Biochemist: The target is a polymerase beta nucleotidyltransferase domain-containing protein from Flavobacterium, with this sequence: MLSKSQLHIIIETLKPYHPKKIGLFGSVARNEENIESDIDILFSLHKPIGLFTLSKIHFELEEKLHRKVDLISENGLNKFIKEKVLKEVRYFYEN

The starting binder is a nanobody: DVQLVESGGGLVQPGGSLRLSCAASGRTSSIFIMGWFRQAPGKEREFVVAIFKGGVLVDAVSLEGRFTISRDNAKNTVYLQINSLRPEDTAVYYCASLTNRGVIDFDKPSSYNYWGQGTLVTVSS

In silico complex, binder last:
Amino acid sequence: MLSKSQLHIIIETLKPYHPKKIGLFGSVARNEENIESDIDILFSLHKPIGLFTLSKIHFELEEKLHRKVDLISENGLNKFIKEKVLKEVRYFYEN
Amino acid sequence: DVQLVESGGGLVQPGGSLRLSCAASGRTSSIFIMGWFRQAPGKEREFVVAIFKGGVLVDAVSLEGRFTISRDNAKNTVYLQINSLRPEDTAVYYCASLTNRGVIDFDKPSSYNYWGQGTLVTVSS
Repeated sequence: MLSKSQLHIIIETLKPYHPKKIGLFGSVARNEENIESDIDILFSLHKPIGLFTLSKIHFELEEKLHRKVDLISENGLNKFIKEKVLKEVRYFYEN
Repeated sequence: DVQLVESGGGLVQPGGSLRLSCAASGRTSSIFIMGWFRQAPGKEREFVVAIFKGGVLVDAVSLEGRFTISRDNAKNTVYLQINSLRPEDTAVYYCASLTNRGVIDFDKPSSYNYWGQGTLVTVSS
């Protein structure tokens, strides 16, 4: 379970880029996380962004959350893992 | 429209536990977040815990994990388990629901569309 401040950080950091959906997957989504677990975030946007912008968002999230973040776009999922990730993802923002 | 009905409030001793229920009816498919708030005498309504439609759980850190939320989708019902009760937990507990899937302030009462009548929890001092 993430705190309300952690969810606020994720939503507010992604909001300027007009997210379509934001969700959690991996150990946090399965409630298997510990204090040092990565935060695995799946997102999709209404409009694509470049790799520089993606790196900037990733850096900002890790700085604000003080945790390692795995930030993955839905369109960037490998087809062999996509089905598994989409089955476990838990969305907390949709627009 | 969504209707919310709380139940399970009552008088408990310090250190005890209580489980509150909130049954939702009406247009329940529109619900994105189900949350619990509480209001102590003379205080503003404050966020306790919520569950997102996708299953994400969020709580108020100040409650030290003593409050947990669970959901029975078949019954359109959420539950609030309150453990290790203290006199300062005495309040009217409200269930609320919210339909805005792009909400940022999910911990503010003003973000919620529908409210239950409230159920009183009294912890004896």

Where do they meet?

Structural biologist: The site takes in the target's N-terminus, a helix bearing Lys4, Leu7, His8, Ile11, Glu12 and Lys15, and the strand residues Leu24 and Arg90 to Glu94. The nanobody's CDR1 and CDR2 loops cover target Phe92, CDR2 extends to the N-terminus, and CDR3 reaches both the helix and target Glu94. Numbering runs sequentially along each chain and follows no antibody scheme. All structures and binding outcomes here are predictions, unsupported by experiment.

Biochemist: With the starting design as the reference, what do the binder replacements p.Gly54Arg and p.Asp107Lys do together?

Structural biologist: The variant ranks far lower. In the reference, Asp107 forms a salt bridge with target Lys4, and Gly54 grazes target Arg90 and Tyr91. Both replacements bring positive charge near positive charge, so repulsion is plausible, but the variant has no reliable placement from which to read new contacts.

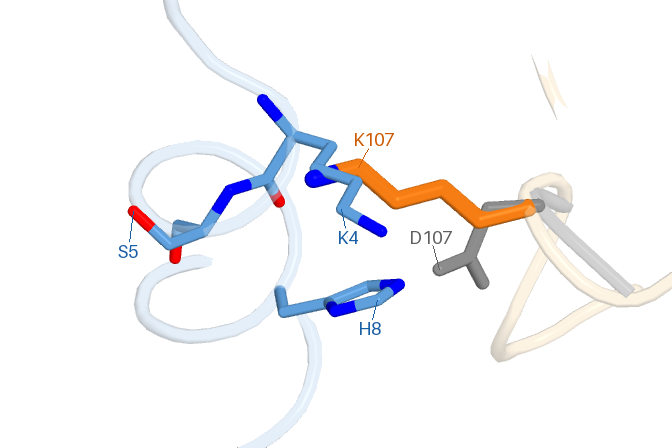
Close-up of p.Asp107Lys laid onto the reference pose, with the old side chain gray, the new one orange, and target Lys4, Ser5 and His8 blue. Each close-up shows one of several predicted models, with close polar atoms joined by dashes; the description keeps to bonds found in a majority of the models.

Biochemist: What about p.Gly102Ser with p.Asp107Arg?

Structural biologist: Computed binding goes down sharply, and the binder's position becomes uncertain. Gly102 in CDR3 normally makes a backbone-to-backbone hydrogen bond with target Glu94. Serine might disturb that geometry, while arginine cannot supply the negative partner for target Lys4.

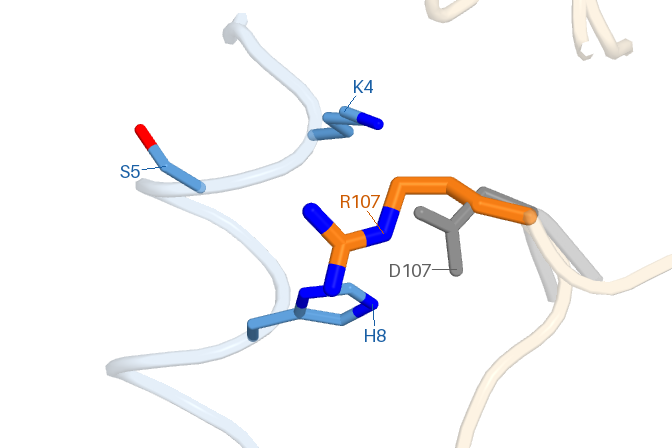
The p.Asp107Arg replacement, overlaid on the reference pose beside target Lys4, Ser5 and His8.

Biochemist: How does p.Phe32Tyr fare alone?

Structural biologist: It ranks lower. Phe32 in CDR1 rests against target Phe92. Tyrosine keeps the ring but adds a hydroxyl, which may be costly to bury there. Without a dependable model of the complex, that remains an inference.

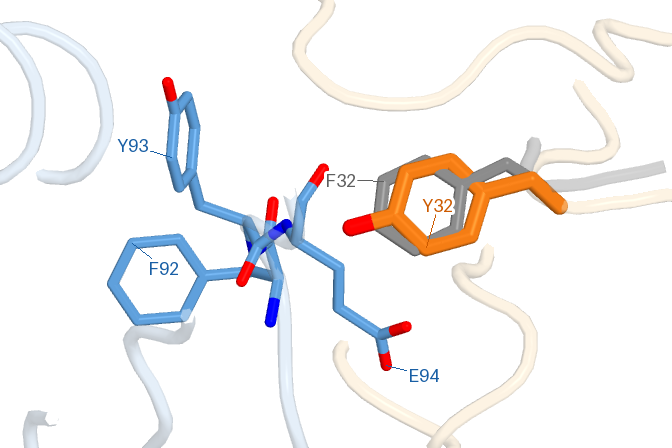
The p.Phe32Tyr replacement with target Phe92, Tyr93 and Glu94.

Biochemist: And p.Leu57Gly with p.Gly102Gln?

Structural biologist: The modelled interface deteriorates greatly, leaving no clear binding arrangement. Leu57 in CDR2 lies against target Met1, and glycine removes that side chain. Glutamine at 102 may crowd the backbone's approach to target Glu94.

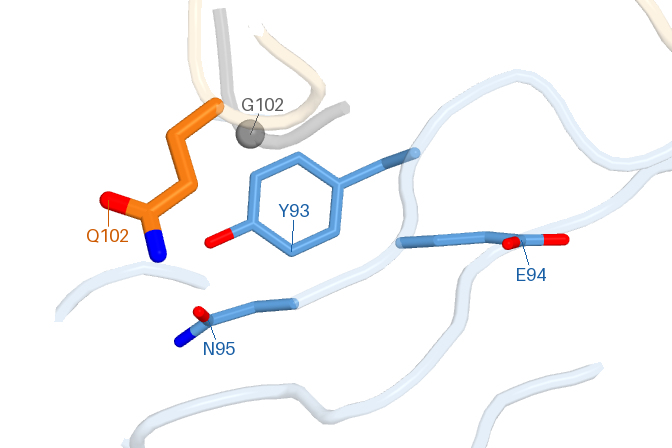
The p.Gly102Gln replacement near target Tyr93, Glu94 and Asn95.

Biochemist: At the same positions, what happens with p.Leu57Val and p.Gly102His?

Structural biologist: This variant also ranks far lower and cannot be placed with confidence. Valine has less reach toward target Met1, and a histidine ring may fit poorly beside target Glu94. Their effects cannot be separated.

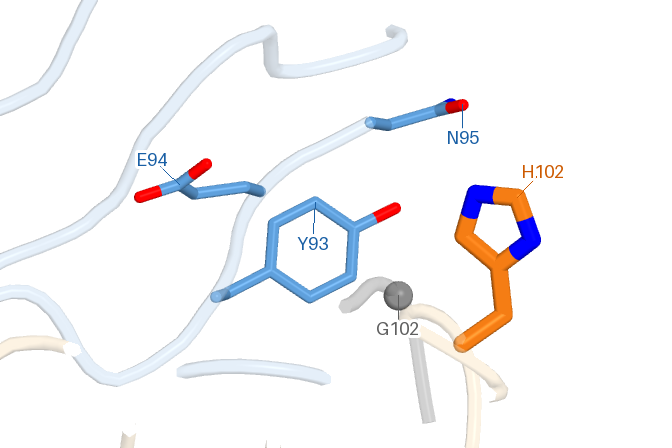
Target Tyr93, Glu94 and Asn95 around the binder's p.Gly102His.

Biochemist: What comes of p.Gly102Ile with p.Phe106Leu?

Structural biologist: Computed binding goes down. Phe106 in CDR3 sits against Lys4, Leu7 and His8 of the target helix. Leucine may cover that surface less well than a flat ring, while isoleucine adds branched bulk at 102. The new contacts are unresolved.

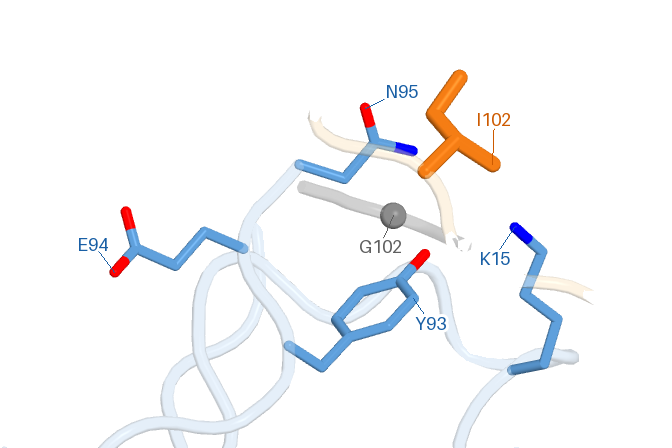
The p.Gly102Ile replacement on the reference pose, with target Lys15, Tyr93, Glu94 and Asn95.

Biochemist: How about p.Phe32Leu and p.Leu57Ile?

Structural biologist: The pair ranks far lower, with no trustworthy docking geometry. Both side chains stay hydrophobic, but the ring facing target Phe92 disappears and the branching beside target Met1 shifts. Hydrophobicity alone appears insufficient for at least one of them.

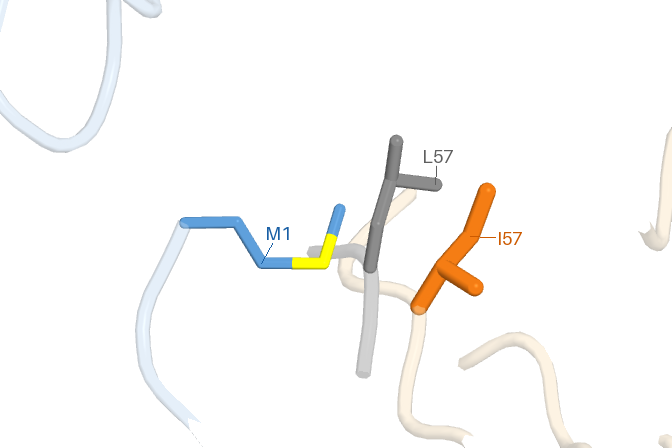
The p.Leu57Ile replacement beside target Met1.

Biochemist: What do p.Gly55Leu and p.Arg101His do?

Structural biologist: The modelled interface deteriorates markedly. Arg101 in CDR3 holds target Glu94 through packing, a backbone hydrogen bond and a salt bridge. Histidine, shorter and mostly neutral, probably cannot keep the bridge. Gly55 only brushes target Arg90, but leucine could strain CDR2. The prediction is too uncertain to show either effect.

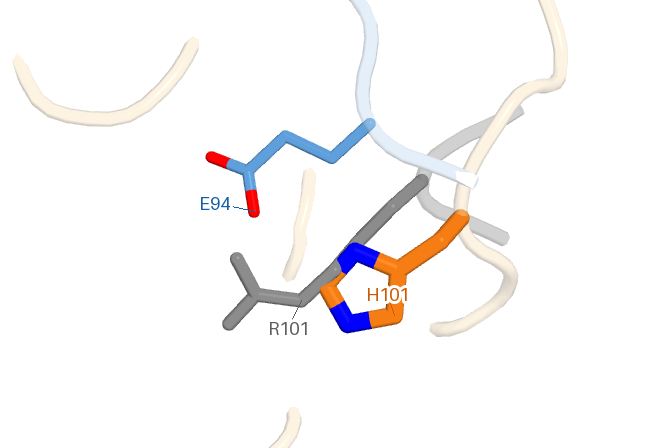
The p.Arg101His replacement superimposed on the reference pose, with target Glu94.

Biochemist: And p.Asp107Gln by itself?

Structural biologist: Computed binding goes down steeply, and no convincing complex emerges. Glutamine is polar but neutral, so it cannot reproduce the salt bridge to target Lys4. This isolates position 107 and suggests that aspartate's charge matters, although its shorter length could matter too.

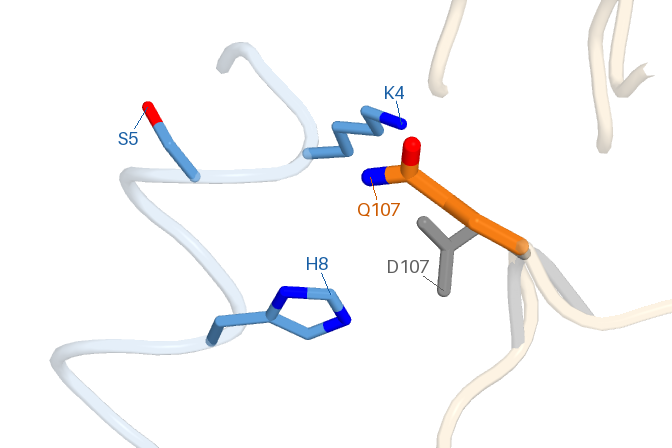
The p.Asp107Gln replacement set onto the reference pose, near target Lys4, Ser5 and His8.

Biochemist: What if p.Phe32Tyr comes with p.Leu57Lys?

Structural biologist: That ranks lower. The binder's placement is doubtful, so the fate of its contacts with target Phe92 and Met1 is unknown. Since tyrosine ranks lower alone, this says little about the lysine.

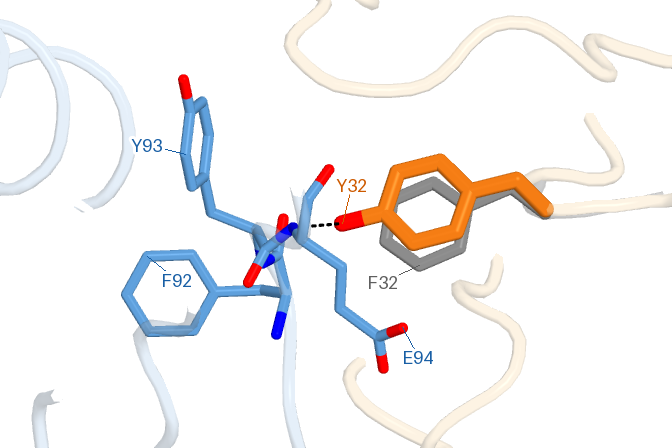
Target Phe92, Tyr93 and Glu94 beside the binder's p.Phe32Tyr.

Biochemist: How do p.Arg101Lys and p.Val103Pro fare?

Structural biologist: The modelled interface deteriorates, with no settled orientation. Lysine keeps the charge facing target Glu94 but changes its reach. Val103 only skims target Ile11 and Tyr93, yet proline restricts the backbone and could reshape CDR3.

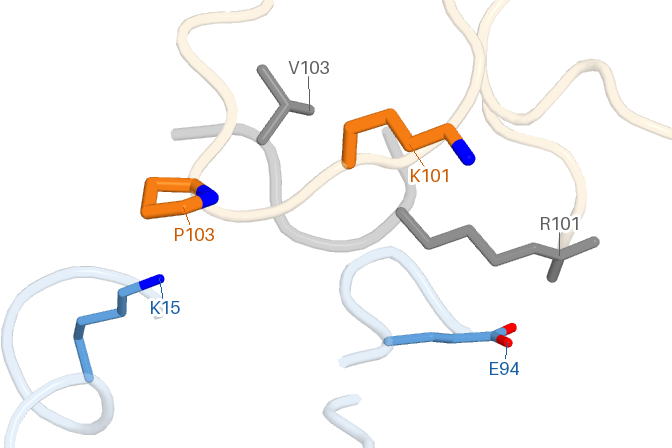
The p.Arg101Lys and p.Val103Pro replacements on the reference pose, with target Lys15 and Glu94.

Biochemist: What about p.Phe52Trp with p.Val58Ile?

Structural biologist: The variant ranks far lower. In CDR2, Phe52 nestles against target Leu7 and Phe92, and Val58 against target Lys4 and Leu7. Enlarging both may overfill that space, though there is no reliable structure to confirm it.

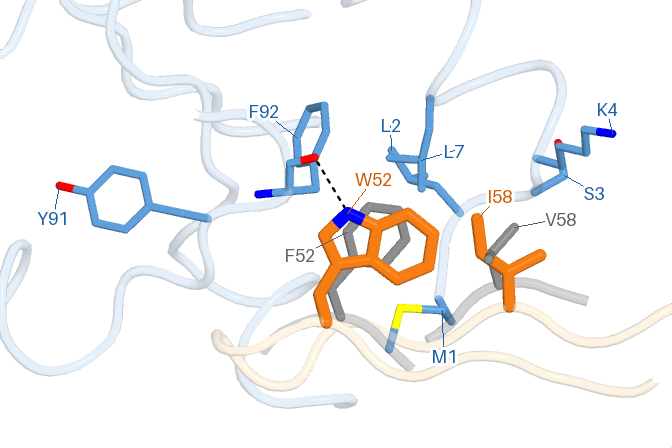
The p.Val58Ile and p.Phe52Trp replacements with target Met1, Leu2, Ser3, Lys4, Leu7, Tyr91 and Phe92.

Biochemist: And p.Phe32Tyr together with p.Phe106Ile?

Structural biologist: Computed binding goes down a long way, and the complex is poorly defined. The drop exceeds that for tyrosine alone, suggesting that isoleucine substitutes poorly for the ring lying on target Lys4, Leu7 and His8.

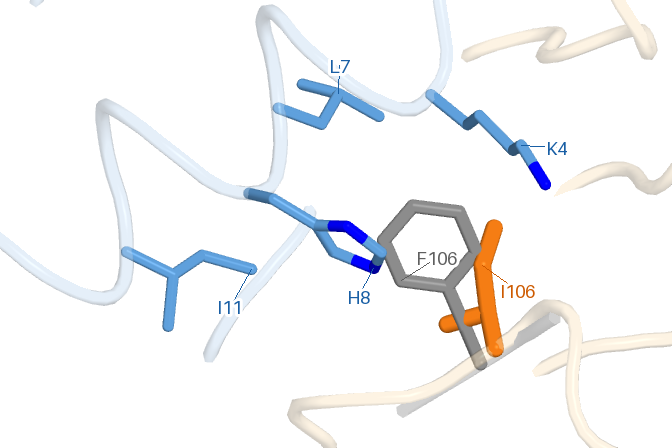
The p.Phe106Ile replacement overlaid on the reference pose, with target Lys4, Leu7, His8 and Ile11.

Biochemist: What does p.Gly54Ser do alone?

Structural biologist: It ranks higher and becomes the reference. Where glycine hardly reaches target Arg90 and Tyr91, serine packs against both and hydrogen-bonds to the Tyr91 backbone. A small hydroxyl side chain seems well suited to the exposed backbone of this strand. Elsewhere, binder Val61 gains contact with target Ser3.

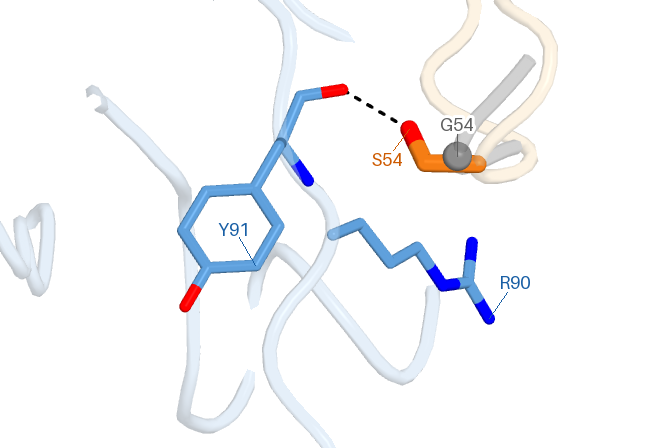
The p.Gly54Ser replacement beside target Arg90 and Tyr91.

Biochemist: From that reference, what about p.Ser54Thr with p.Leu57Lys?

Structural biologist: The modelled interface improves, and both replacements enter the reference. Thr54 keeps serine's packing and its hydrogen bond to target Tyr91, while Lys57 lies against target Met1 as leucine does. Threonine's methyl might tighten the fit, but the contacts at these positions neither explain the gain nor assign it to one replacement.

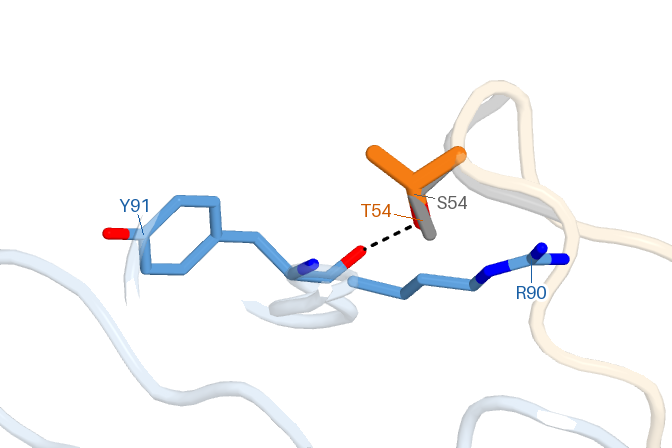
The p.Ser54Thr replacement with target Arg90 and Tyr91.

Biochemist: How do p.Arg101Lys and p.Asp105Ala compare with that?

Structural biologist: The variant ranks lower, so the reference stands. Lys101 retains arginine's packing, backbone hydrogen bond and salt bridge with target Glu94. Asp105 has only a glancing contact with target His8, and alanine has no persistent one. These small differences do not account for the loss.

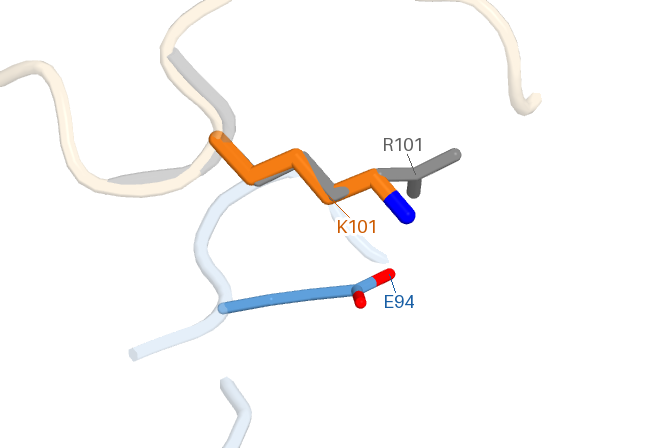
The p.Arg101Lys replacement beside target Glu94.

Biochemist: What happens with p.Gly102Ala and p.Ile104Val?

Structural biologist: Computed binding goes up, and both are kept. Ala102 trades glycine's backbone hydrogen bond with target Glu94 for packing against target Tyr93 and Asn95, so that bond appears dispensable here. Val104, like isoleucine in the reference, touches target Ile11 and Lys15 and hydrogen-bonds through its backbone to target His8. The new packing may help, but neither replacement is isolated.

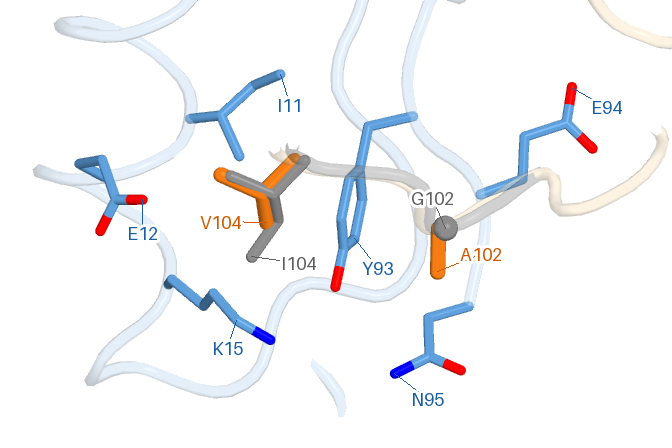
The p.Ile104Val and p.Gly102Ala replacements with target Ile11, Glu12, Lys15, Tyr93, Glu94 and Asn95.

Biochemist: Which design ranks highest overall?

Structural biologist: That one, which differs from the start by p.Gly54Thr, p.Leu57Lys, p.Gly102Ala and p.Ile104Val. It ranks far higher than the starting design, although confidence in its predicted interface is moderate. Its sequence is: DVQLVESGGGLVQPGGSLRLSCAASGRTSSIFIMGWFRQAPGKEREFVVAIFKTGVKVDAVSLEGRFTISRDNAKNTVYLQINSLRPEDTAVYYCASLTNRAVVDFDKPSSYNYWGQGTLVTVSS

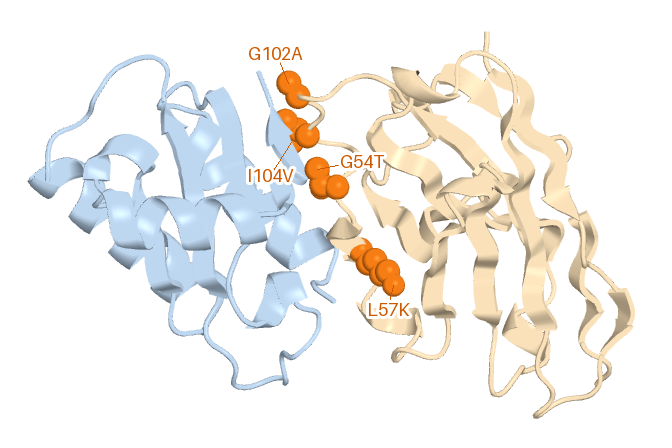
The whole final complex, with the target pale blue, the binder pale orange, and side chains that differ from the start as orange spheres.

Biochemist: So what does this target want from a binder?

Structural biologist: The predictions favor a closely fitted hydrophobic center: binder Phe32 and Phe52 on target Phe92, Val56 beside them, and Val58 and Phe106 along the target helix. Around it they favor complementary charges, with Asp107 facing target Lys4 and Arg101 facing target Glu94, plus a small hydroxyl side chain at 54 for the target's Tyr91 backbone. The evidence is cleanest at binder positions 32, 54 and 107, each changed alone. Lys57, Ala102 and Val104 are favored only as parts of pairs.

The predictions argue against tyrosine at 32 and against giving up the negative charge at 107. Less certainly, because these replacements come in combination, they disfavor losing the rings at 32 or 106, enlarging 52 and 58 together, replacing Arg101, and putting anything larger than alanine at 102.